The starting design is a nanobody (VHH) directed at ornithine aminotransferase from Hyphomicrobiales; the target sequence may be a single domain of that protein. Residues are numbered sequentially along each chain, without an antibody numbering scheme.

Target: MKSDEDVRNDVESELRWDPSLDATDIVVTVNHGAVTLAGFVKSFTEKWEAEDVAKRVAGVFGVANDLDVRLPSISQRPDPEIARDAVTVLHYESPDLGDVKVVVKDGILRLEGIVASYHQRRDVARAVRRVRGIKGLVNTIMVRSPVAPDEIHQSIAEALKRSALLDAAGIIVKAKGNEVVLEGRVRSWAERTEAEEAAWRAPGVLKVDNRITIAS

Starting design: DVQLVESGGGLVQAGGSLRLSCAASGFTFSNYAMYWGRQAPGKGREWVSGISSSGEITAYASSVKGRFTISRDNAKNTLYLQMNNLKPEDTALYYCVKEEYSGSSQYIDPANLKYWGQGTQVTVSS

Folding the sequences together gives this model.
């Protein structure tokens, strides 16, 4: 098990190496494997990339993302321009989505509508995170239900096998109706999150109870 | 441990108003987005409203938009829901809900709500 100082150094190193980030104003603290990112970044994209970086570091059991997005004046944009760019990004990055609507007000991008899976819901949010000028994101997209429980279990089991991060044999998937329970042990918070994301990718999953523990 | 204690429910006639409160403890309240959820008789849990950690961003389910107002007082670790123009369809057990992860000052996403309180009953008579 890595010390908190070793975890902090590794997170700082990973942030420094990421070409999409200016880590100059990011402060990392670690307490019992819980990482806090504080300070500020210049875009919404950087806030989320910094969190993703921290999640990938071995020994990280949780991330508190307290980064403030401080858009420089050159990055601030009128709502109609943000909305147009968001619609364009969704068209090219997340095609074949159902009825997804973009509403922008005061730099806050709001996503509404219905999609087939949690994974599609997350893909839409991930795609629009890159739109310049957004100050925040509200994701109220709903996931269309349902599918038979056996189909849910099999879809999740196959998704876990496809993950490069996971030893799928160490994770037990139980599906009852539209609810999924995950059990087992993994080595990091990122691995625990990846398993949960695999469950949410399955069409018809409405709830995930993640009981996976992180081995120290 | 996370503790969320709701209050302010009760019986009210259609068209009436109620104000729900949630006392939060066991975590740094000001670091998390907070939500109200509800469960009507015979139905699953659904989100109702959400508020960012700073209180600057709010979101509402379409069924309550314009009628309900979420707010928070970070100094008192308290979440509120002002419910106006109540309808019989609003009858439900109302829950205070904490998001699992911090970092929601500029992000609201009600799909993965983790920590639900005990709930307070709201009953709207026709």
């Amino acid at each position: 098990m890595k010390s908190d100082e070793d975890v902090r150094n590794d997170v700082e190193s990973e942030l420094r190496w990421d070409p999409s980030l200016d880590a100059t104003d990011i402060v990392v603290t670690v307490n019992h494997g819980a990482v806090t990112l504080a300070g500020f970044v210049k875009s919404f994209t950087e806030k989320w990339e910094a969190e993703d970086v921290a999640k990938r570091v071995a020994g990280v059991f949780g991330v508190a993302n307290d980064l403030d997005v401080r858009l420089p004046s050159i990055s601030q944009r009128p709502d109609p321009e943000i909305a147009r760019d968001a619609v364009t990004v969704l068209h090219y990055e997340s095609p074949d989505l159902g009825d997804v609507k973009v509403v922008v007000k005061d730099g806050i991008l709001r996503l509404e509508g219905i999609v087939a899976s949690y994974h599609q819901r997350r893909d839409v949010a991930r795609a629009v995170r890159r739109v310049r000028g957004i100050k925040g994101l509200v994701n109220t997209i709903m996931v269309r239900s349902p599918v038979a429980p056996d189909e849910i279990h099999q879809s999740i089991a196959e998704a876990l096998k496809r993950s490069a991060l996971l030893d799928a044999a160490g994770i037990i998937v139980k599906a009852k109706g539209n609810e999924v329970v995950l059990e087992g042990r993994v080595r990091s918070w990122a691995e625990r999150t990846e398993a949960e994301e695999a469950a949410w990718r399955a069409p018809g999953v409405l709830k995930v109870d993640n009981r996976i523990t992180i081995a120290s | 441990d996370v503790q969320l204690v709701e209050s302010g429910g009760g019986l009210v006639q259609a068209g009436g108003s109620l104000r729900l409160s949630c006392a939060a403890s066991g975590f740094t309240f000001s670091n998390y987005a907070m939500y109200w959820g509800r469960q009507a008789p015979g139905k699953g849990r659904e989100w109702v409203s959400g508020i960012s950690s700073s209180g600057e961003i709010t979101a509402y389910a379409s069924s309550v938009k314009g009628r309900f107002t979420i707010s928070r007082d970070n100094a008192k670790n308290t979440l509120y829901l002002q419910m106006n123009n109540l309808k019989p369809e609003d009858t439900a057990l109302y829950y205070c809900v904490k998001e699992e992860y911090s970092g929601s000052s500029q992000y609201i996403d009600p799909a993965n709500l983790k920590y639900w309180g005990q709930g307070t009953q709201v009953t709207v008579s026709s």

Every structure and outcome here reflects a computer model's reading of the interface, and none is a laboratory measurement.

The nanobody sits on the target mainly through CDR3. The backbones of its Q106 and I108 hydrogen-bond to a target strand at L137 and N139. Binder E100 and D109 form salt bridges with target R192 and R121, respectively, while binder Y101 and Y107 rest against target W189 and W48. Outside that loop, CDR2 meets target I108 and R110, and framework residue W47 lies against target T140.

Each mutant is built on, and compared with, the working design, meaning the best design so far.

## G103→P

With G103→P in CDR3, predicted binding is essentially unchanged. The glycine's backbone hydrogen-bonds to target K47. Proline gives up that bond and lays its ring against target W48, E51 and N65, so the new packing may roughly offset the loss. The substitution is not kept.

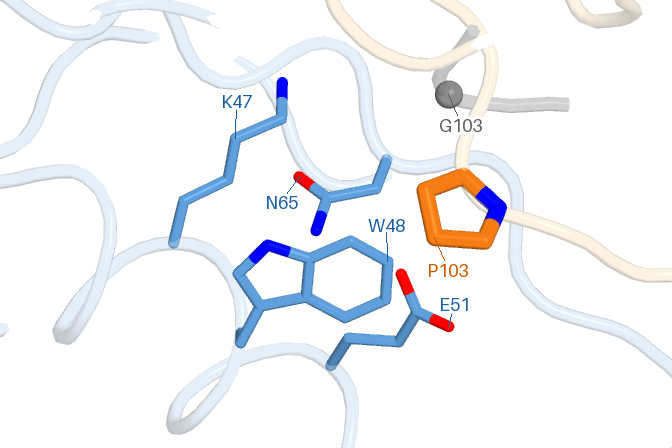
G103→P near target K47, W48, E51 and N65, with the old side chain gray, the new one orange and target residues blue. These views use one predicted model apiece and draw its polar contacts as dashes; the text follows the consensus of the predictions, so the two can differ.

## I108→R

The CDR3 substitution I108→R sharply reduces predicted binding. The binder's isoleucine packs against target V138 while its backbone pairs with target L137 and N139. The mutant cannot be placed reliably on the target, so its contacts are unknown. A long, charged arginine plausibly suits this spot less well than a branched hydrophobe that favors strand geometry.

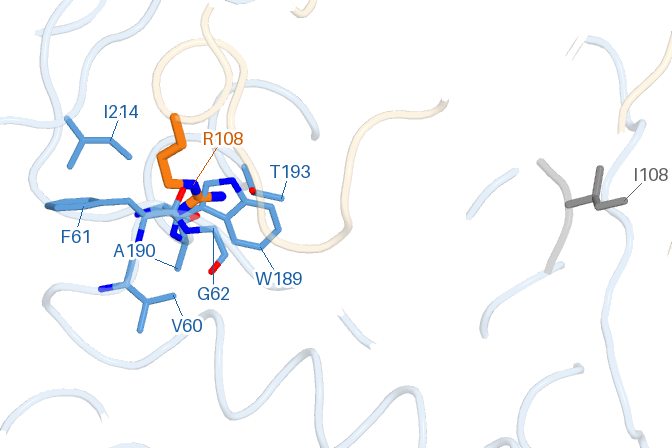
I108→R laid onto the earlier design's pose, with target V60, F61, W189 and T193 among the residues drawn.

## Q106→L + K114→E

Pairing Q106→L + K114→E, both in CDR3, leaves predicted binding greatly reduced. Binder Q106 packs against target V69 and hydrogen-bonds to its backbone, besides pairing with target L137 through its own main chain. Binder K114 only grazes target N210. Leucine removes a polar amide and glutamate reverses a charge, but no dependable binding arrangement emerges, and we cannot apportion the loss between them.

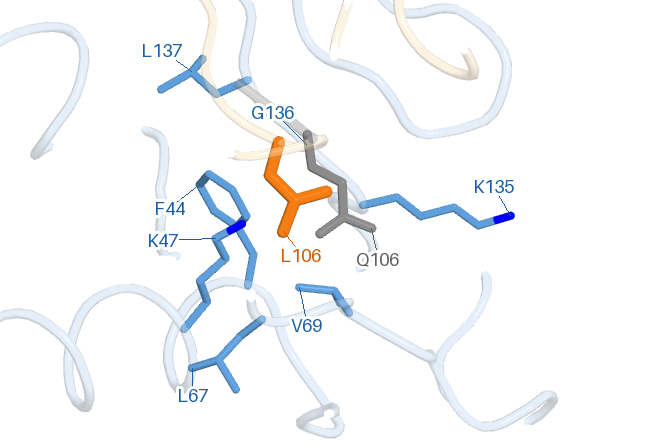
Q106→L with target residues including K47, V69, K135 and L137.

## A111→S

After A111→S in CDR3, predicted binding stays about level. Alanine rests against target Y118, whereas serine only brushes target Y118, R121 and L206. The added hydroxyl finds no steady partner, and swapping one small side chain for another seems to matter little. The working design keeps its alanine.

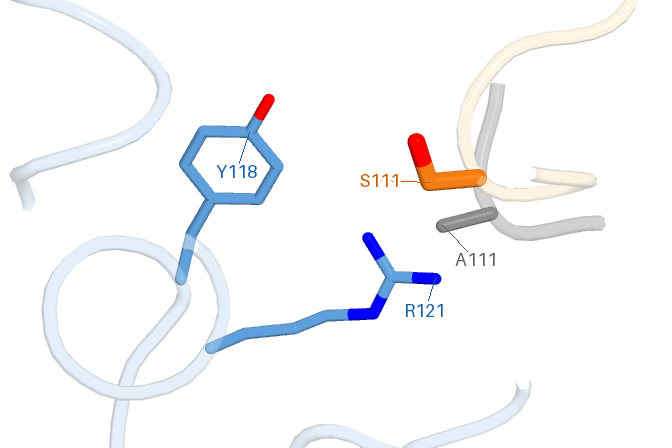
A111→S beside target Y118 and R121.

## I57→F

In CDR2, I57→F brings a steep reduction in predicted binding. Binder I57 packs against the target's I108, one aliphatic side chain on another, and the model finds no convincing placement for the mutant. Phenylalanine is also hydrophobic, but its broad, rigid ring may not fit where isoleucine does.

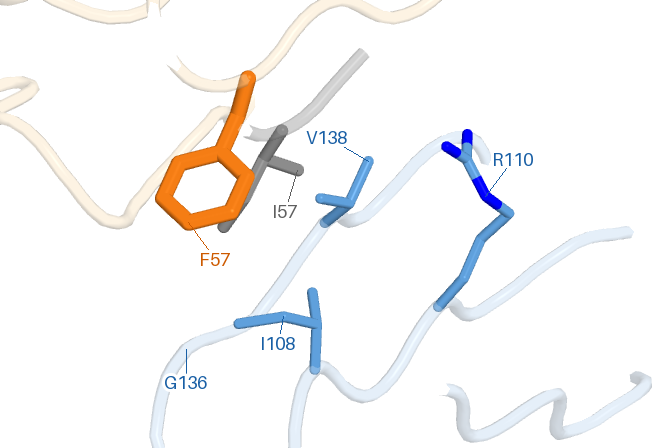
I57→F near target I108, R110, G136 and V138.

## A59→P

Another CDR2 substitution, A59→P, reduces predicted binding severely. The alanine makes only glancing contact with target R110, V138 and T140, too little to explain the result, and the mutant's position is uncertain. Proline restricts the backbone and lacks an amide hydrogen, so it may distort the segment through which binder T58 hydrogen-bonds to target R110.

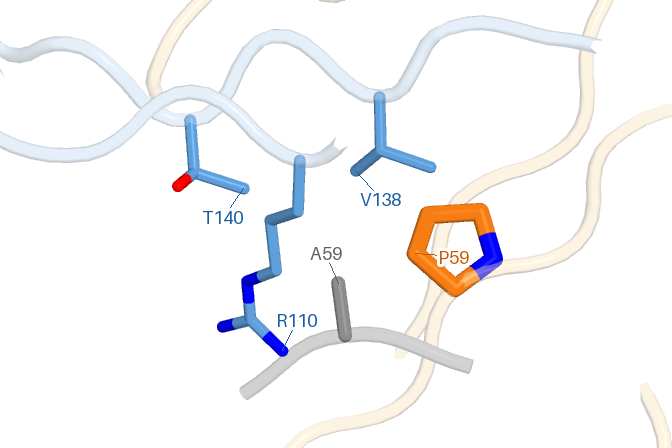
A59→P beside target R110, V138 and T140.

## I57→F + Q106→L

When I57→F + Q106→L combines changes in CDR2 and CDR3, predicted binding is heavily reduced. The substitutions alter the side chains that meet target I108 and V69, respectively, and the modelled complex is too uncertain to read. Because I57→F alone causes a large loss, this mutant says little about leucine at binder position 106.

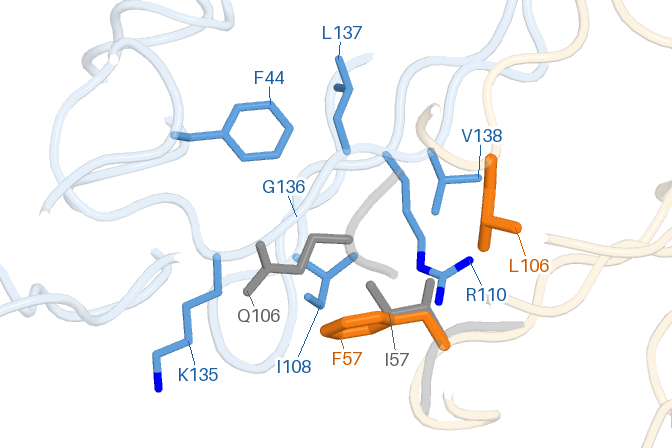
I57→F + Q106→L laid onto the earlier design's pose, with target I108, R110, K135 and L137 among the residues drawn.

## Q106→M

With Q106→M alone, predicted binding is reduced. Methionine preserves the backbone pairing with target L137 and packs against target K135, but loses both the packing and the hydrogen bond at target V69. This suggests that glutamine's polar tip contributes something a nonpolar chain of similar length cannot. The leucine mutants fit that reading without proving it. Glutamine stays.

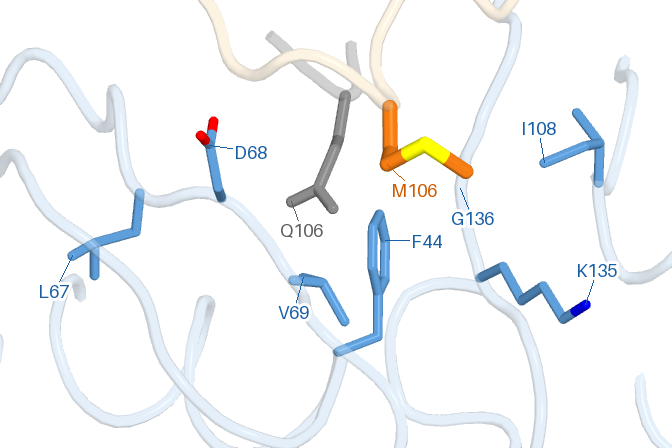
Q106→M with target residues including F44, L67, V69 and K135.

## Y101→S

The CDR3 substitution Y101→S leaves predicted binding much the same. Tyrosine packs against target W189, while serine makes no lasting contact. Elsewhere, binder R45 no longer lies close to the like-charged target K207. Relief of that repulsion could offset the lost packing, or the ring may simply add little in this design. The serine is not adopted.

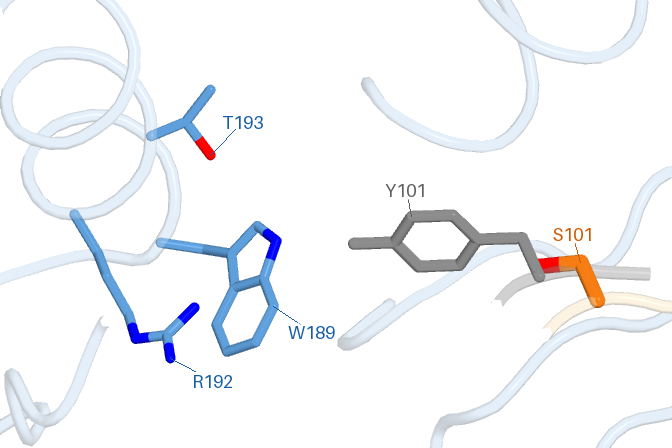
Y101→S near target W189, R192 and T193.

## S102→T + I108→S

Under S102→T + I108→S, both in CDR3, predicted binding is strongly reduced. Binder S102 touches target A64, and binder I108 packs against target V138 within the strand pairing. No trustworthy structure results. Losing the isoleucine is a reasonable suspect, given the arginine mutant, but the threonine's effect cannot be separated out.

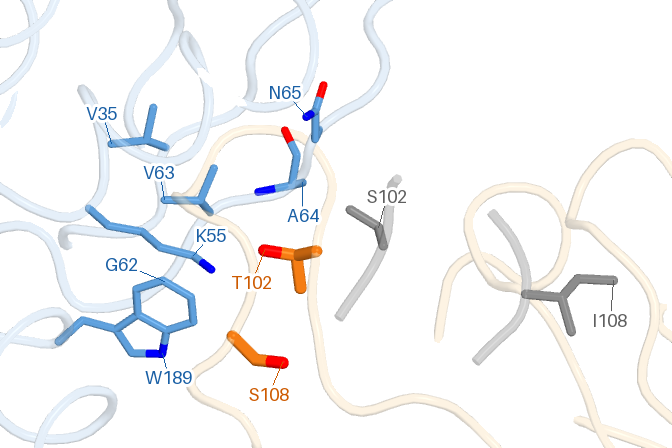
S102→T + I108→S laid onto the earlier design's pose, with target G62, V63, A64 and N65 among the residues drawn.

## S102→M

With S102→M, predicted binding is improved. Serine reaches only target A64, but methionine spreads across target A34, G62, V63 and A64. These small, largely nonpolar residues offer a surface that a flexible hydrophobic chain can cover, which probably explains the gain.

Other contacts shift too. Binder Y101 gains a hydrogen bond to target E196, binder S104 bonds to target K47 and the backbone of target N65, and binder R45 is no longer near target K207. This mutant becomes the working design.

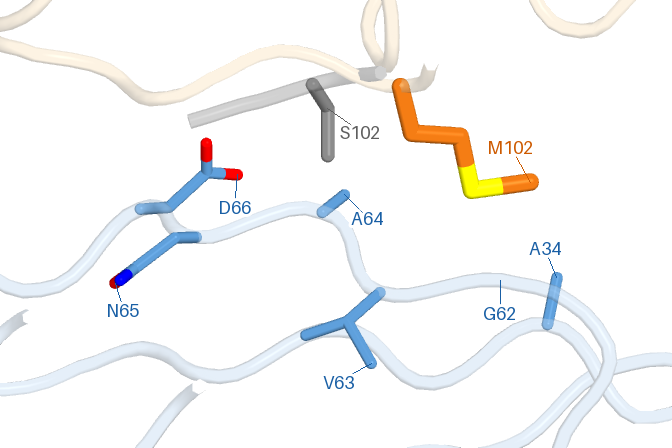
S102→M with target residues including A34, G62, V63 and A64.

## A111→M

Adding A111→M improves predicted binding. In the working design, alanine only skims target Y118 and R121. Methionine extends to pack against target Y118, R122 and W200. Its sulfur-containing chain suits aromatic faces, and the earlier neutral result with serine is consistent with reach and nonpolar surface being what counts here. Both methionines are carried forward.

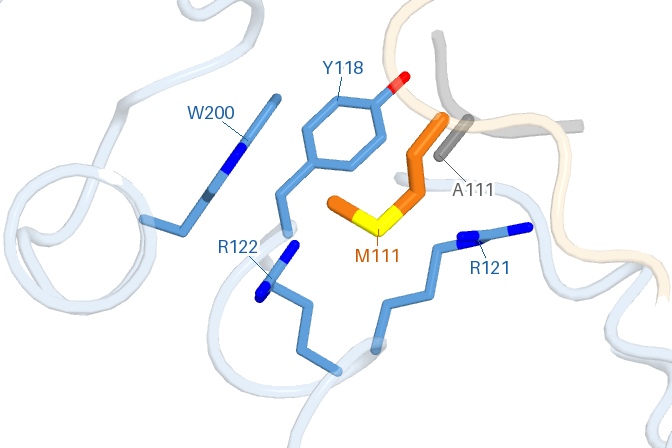
A111→M beside target Y118, R121, R122 and W200.

## Y107→L + N112→V

The CDR3 pair Y107→L + N112→V reduces predicted binding by a wide margin. In the working design, binder Y107 packs against target W48 and L137 and hydrogen-bonds to target R129. Binder N112 lies against target W200 and bonds to the backbone of target V208. Neither replacement side chain can hydrogen-bond, and leucine also lacks the aromatic ring. Either change could be responsible, and the mutant has no settled placement to help decide.

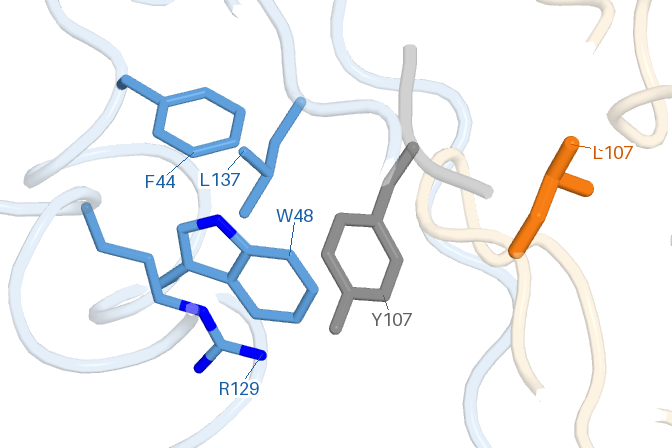
Y107→L laid onto the earlier design's pose, near target F44, W48, R129 and L137.

## E100→D + S104→N

Following E100→D + S104→N in CDR3, predicted binding is improved. The shorter aspartate keeps the salt bridge with target R192 and remains near the like-charged target E196. Asparagine retains serine's hydrogen bond to target K47, trades the bond to the target's N65 backbone for one to E51, and packs against target K47, W48 and N65. Binder Q106 also gains packing against target K47.

An amide can both donate and accept hydrogen bonds, which suits a neighboring lysine and glutamate. The visible gains center on the asparagine, but neither substitution is tested alone, so the credit belongs to the pair. Both enter the working design.

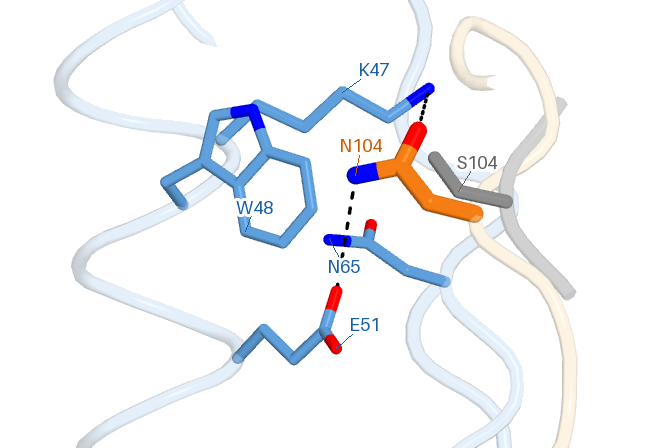
S104→N among target K47, W48, E51 and N65.

## D109→Y

D109→Y, in CDR3, produces a large reduction in predicted binding. Aspartate forms a salt bridge with target R121, whereas tyrosine only packs against target R121 and N139. Binder Q106 picks up contact with target K135, but binder Y101 loses a hydrogen bond to target R192 and binder N104 loses its packing on target W48. The new contacts apparently cannot make up for the charge pair and the disturbance along the loop.

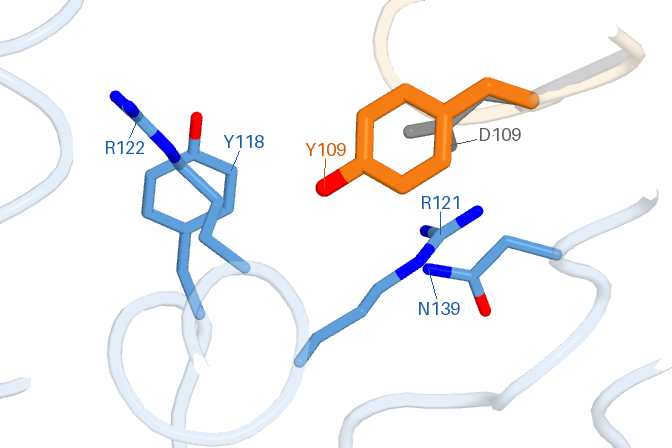
D109→Y near target Y118, R121, R122 and N139.

## D109→P

With D109→P, predicted binding is drastically reduced, and the model cannot place the binder with confidence. Proline has no charge to offer target R121, and it may also strain the backbone beside the strand pairing. Tyrosine and proline differ greatly in shape, so their shared lack of negative charge is the simplest explanation for both results.

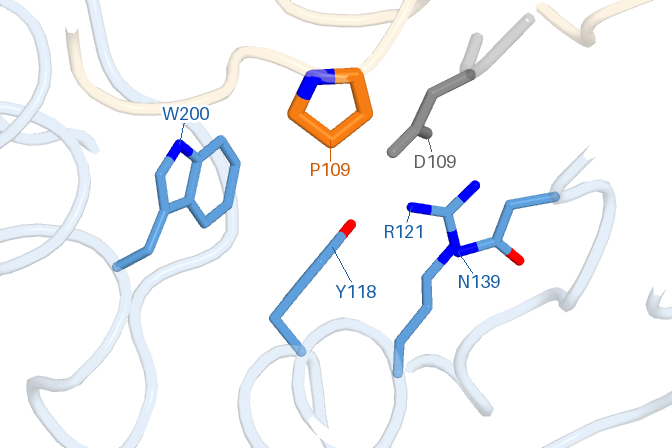
D109→P laid onto the earlier design's pose, near target Y118, R121, N139 and W200.

## The resulting design

The best design overall carries E100→D + S102→M + S104→N + A111→M. Its predicted binding is greatly improved over the starting design, and its interface is modelled with confidence.

Final design: DVQLVESGGGLVQAGGSLRLSCAASGFTFSNYAMYWGRQAPGKGREWVSGISSSGEITAYASSVKGRFTISRDNAKNTLYLQMNNLKPEDTALYYCVKEDYMGNSQYIDPMNLKYWGQGTQVTVSS

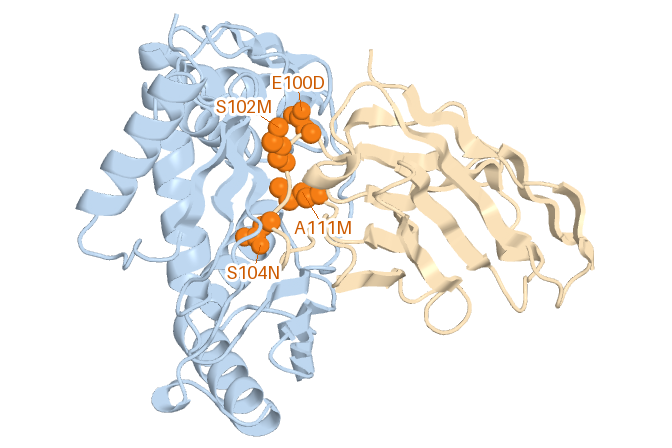
The whole final complex, with the target pale blue, the binder pale orange and side chains that differ from the start shown as orange spheres.

## What this target wants

The predictions favor a CDR3 that pairs its backbone with target L137 and N139, keeps isoleucine at binder position 108 against target V138, and presents an acidic side chain at 109 to target R121. They also favor glutamine at binder position 106, although its bond to target V69 is absent from the final model, and isoleucine at 57 against target I108.

Around that core, the predictions favor long, flexible hydrophobes: methionine at binder position 102 over target A34 and G62 to A64, and at 111 against target Y118 and W200. Asparagine at 104, facing target K47 and E51, is favored together with aspartate at 100, facing target R192. Binder Y107 and N112 are best retained, though they are only tested as a pair. Binder positions 101 and 103 each tolerate a substitution in the starting design, but Y101 makes richer contacts in the final one and may no longer be so forgiving.

The changes to avoid, on these predictions, are an uncharged residue at binder position 109, arginine at 108, a nonpolar replacement at 106, a bulky ring at 57 and proline at 59.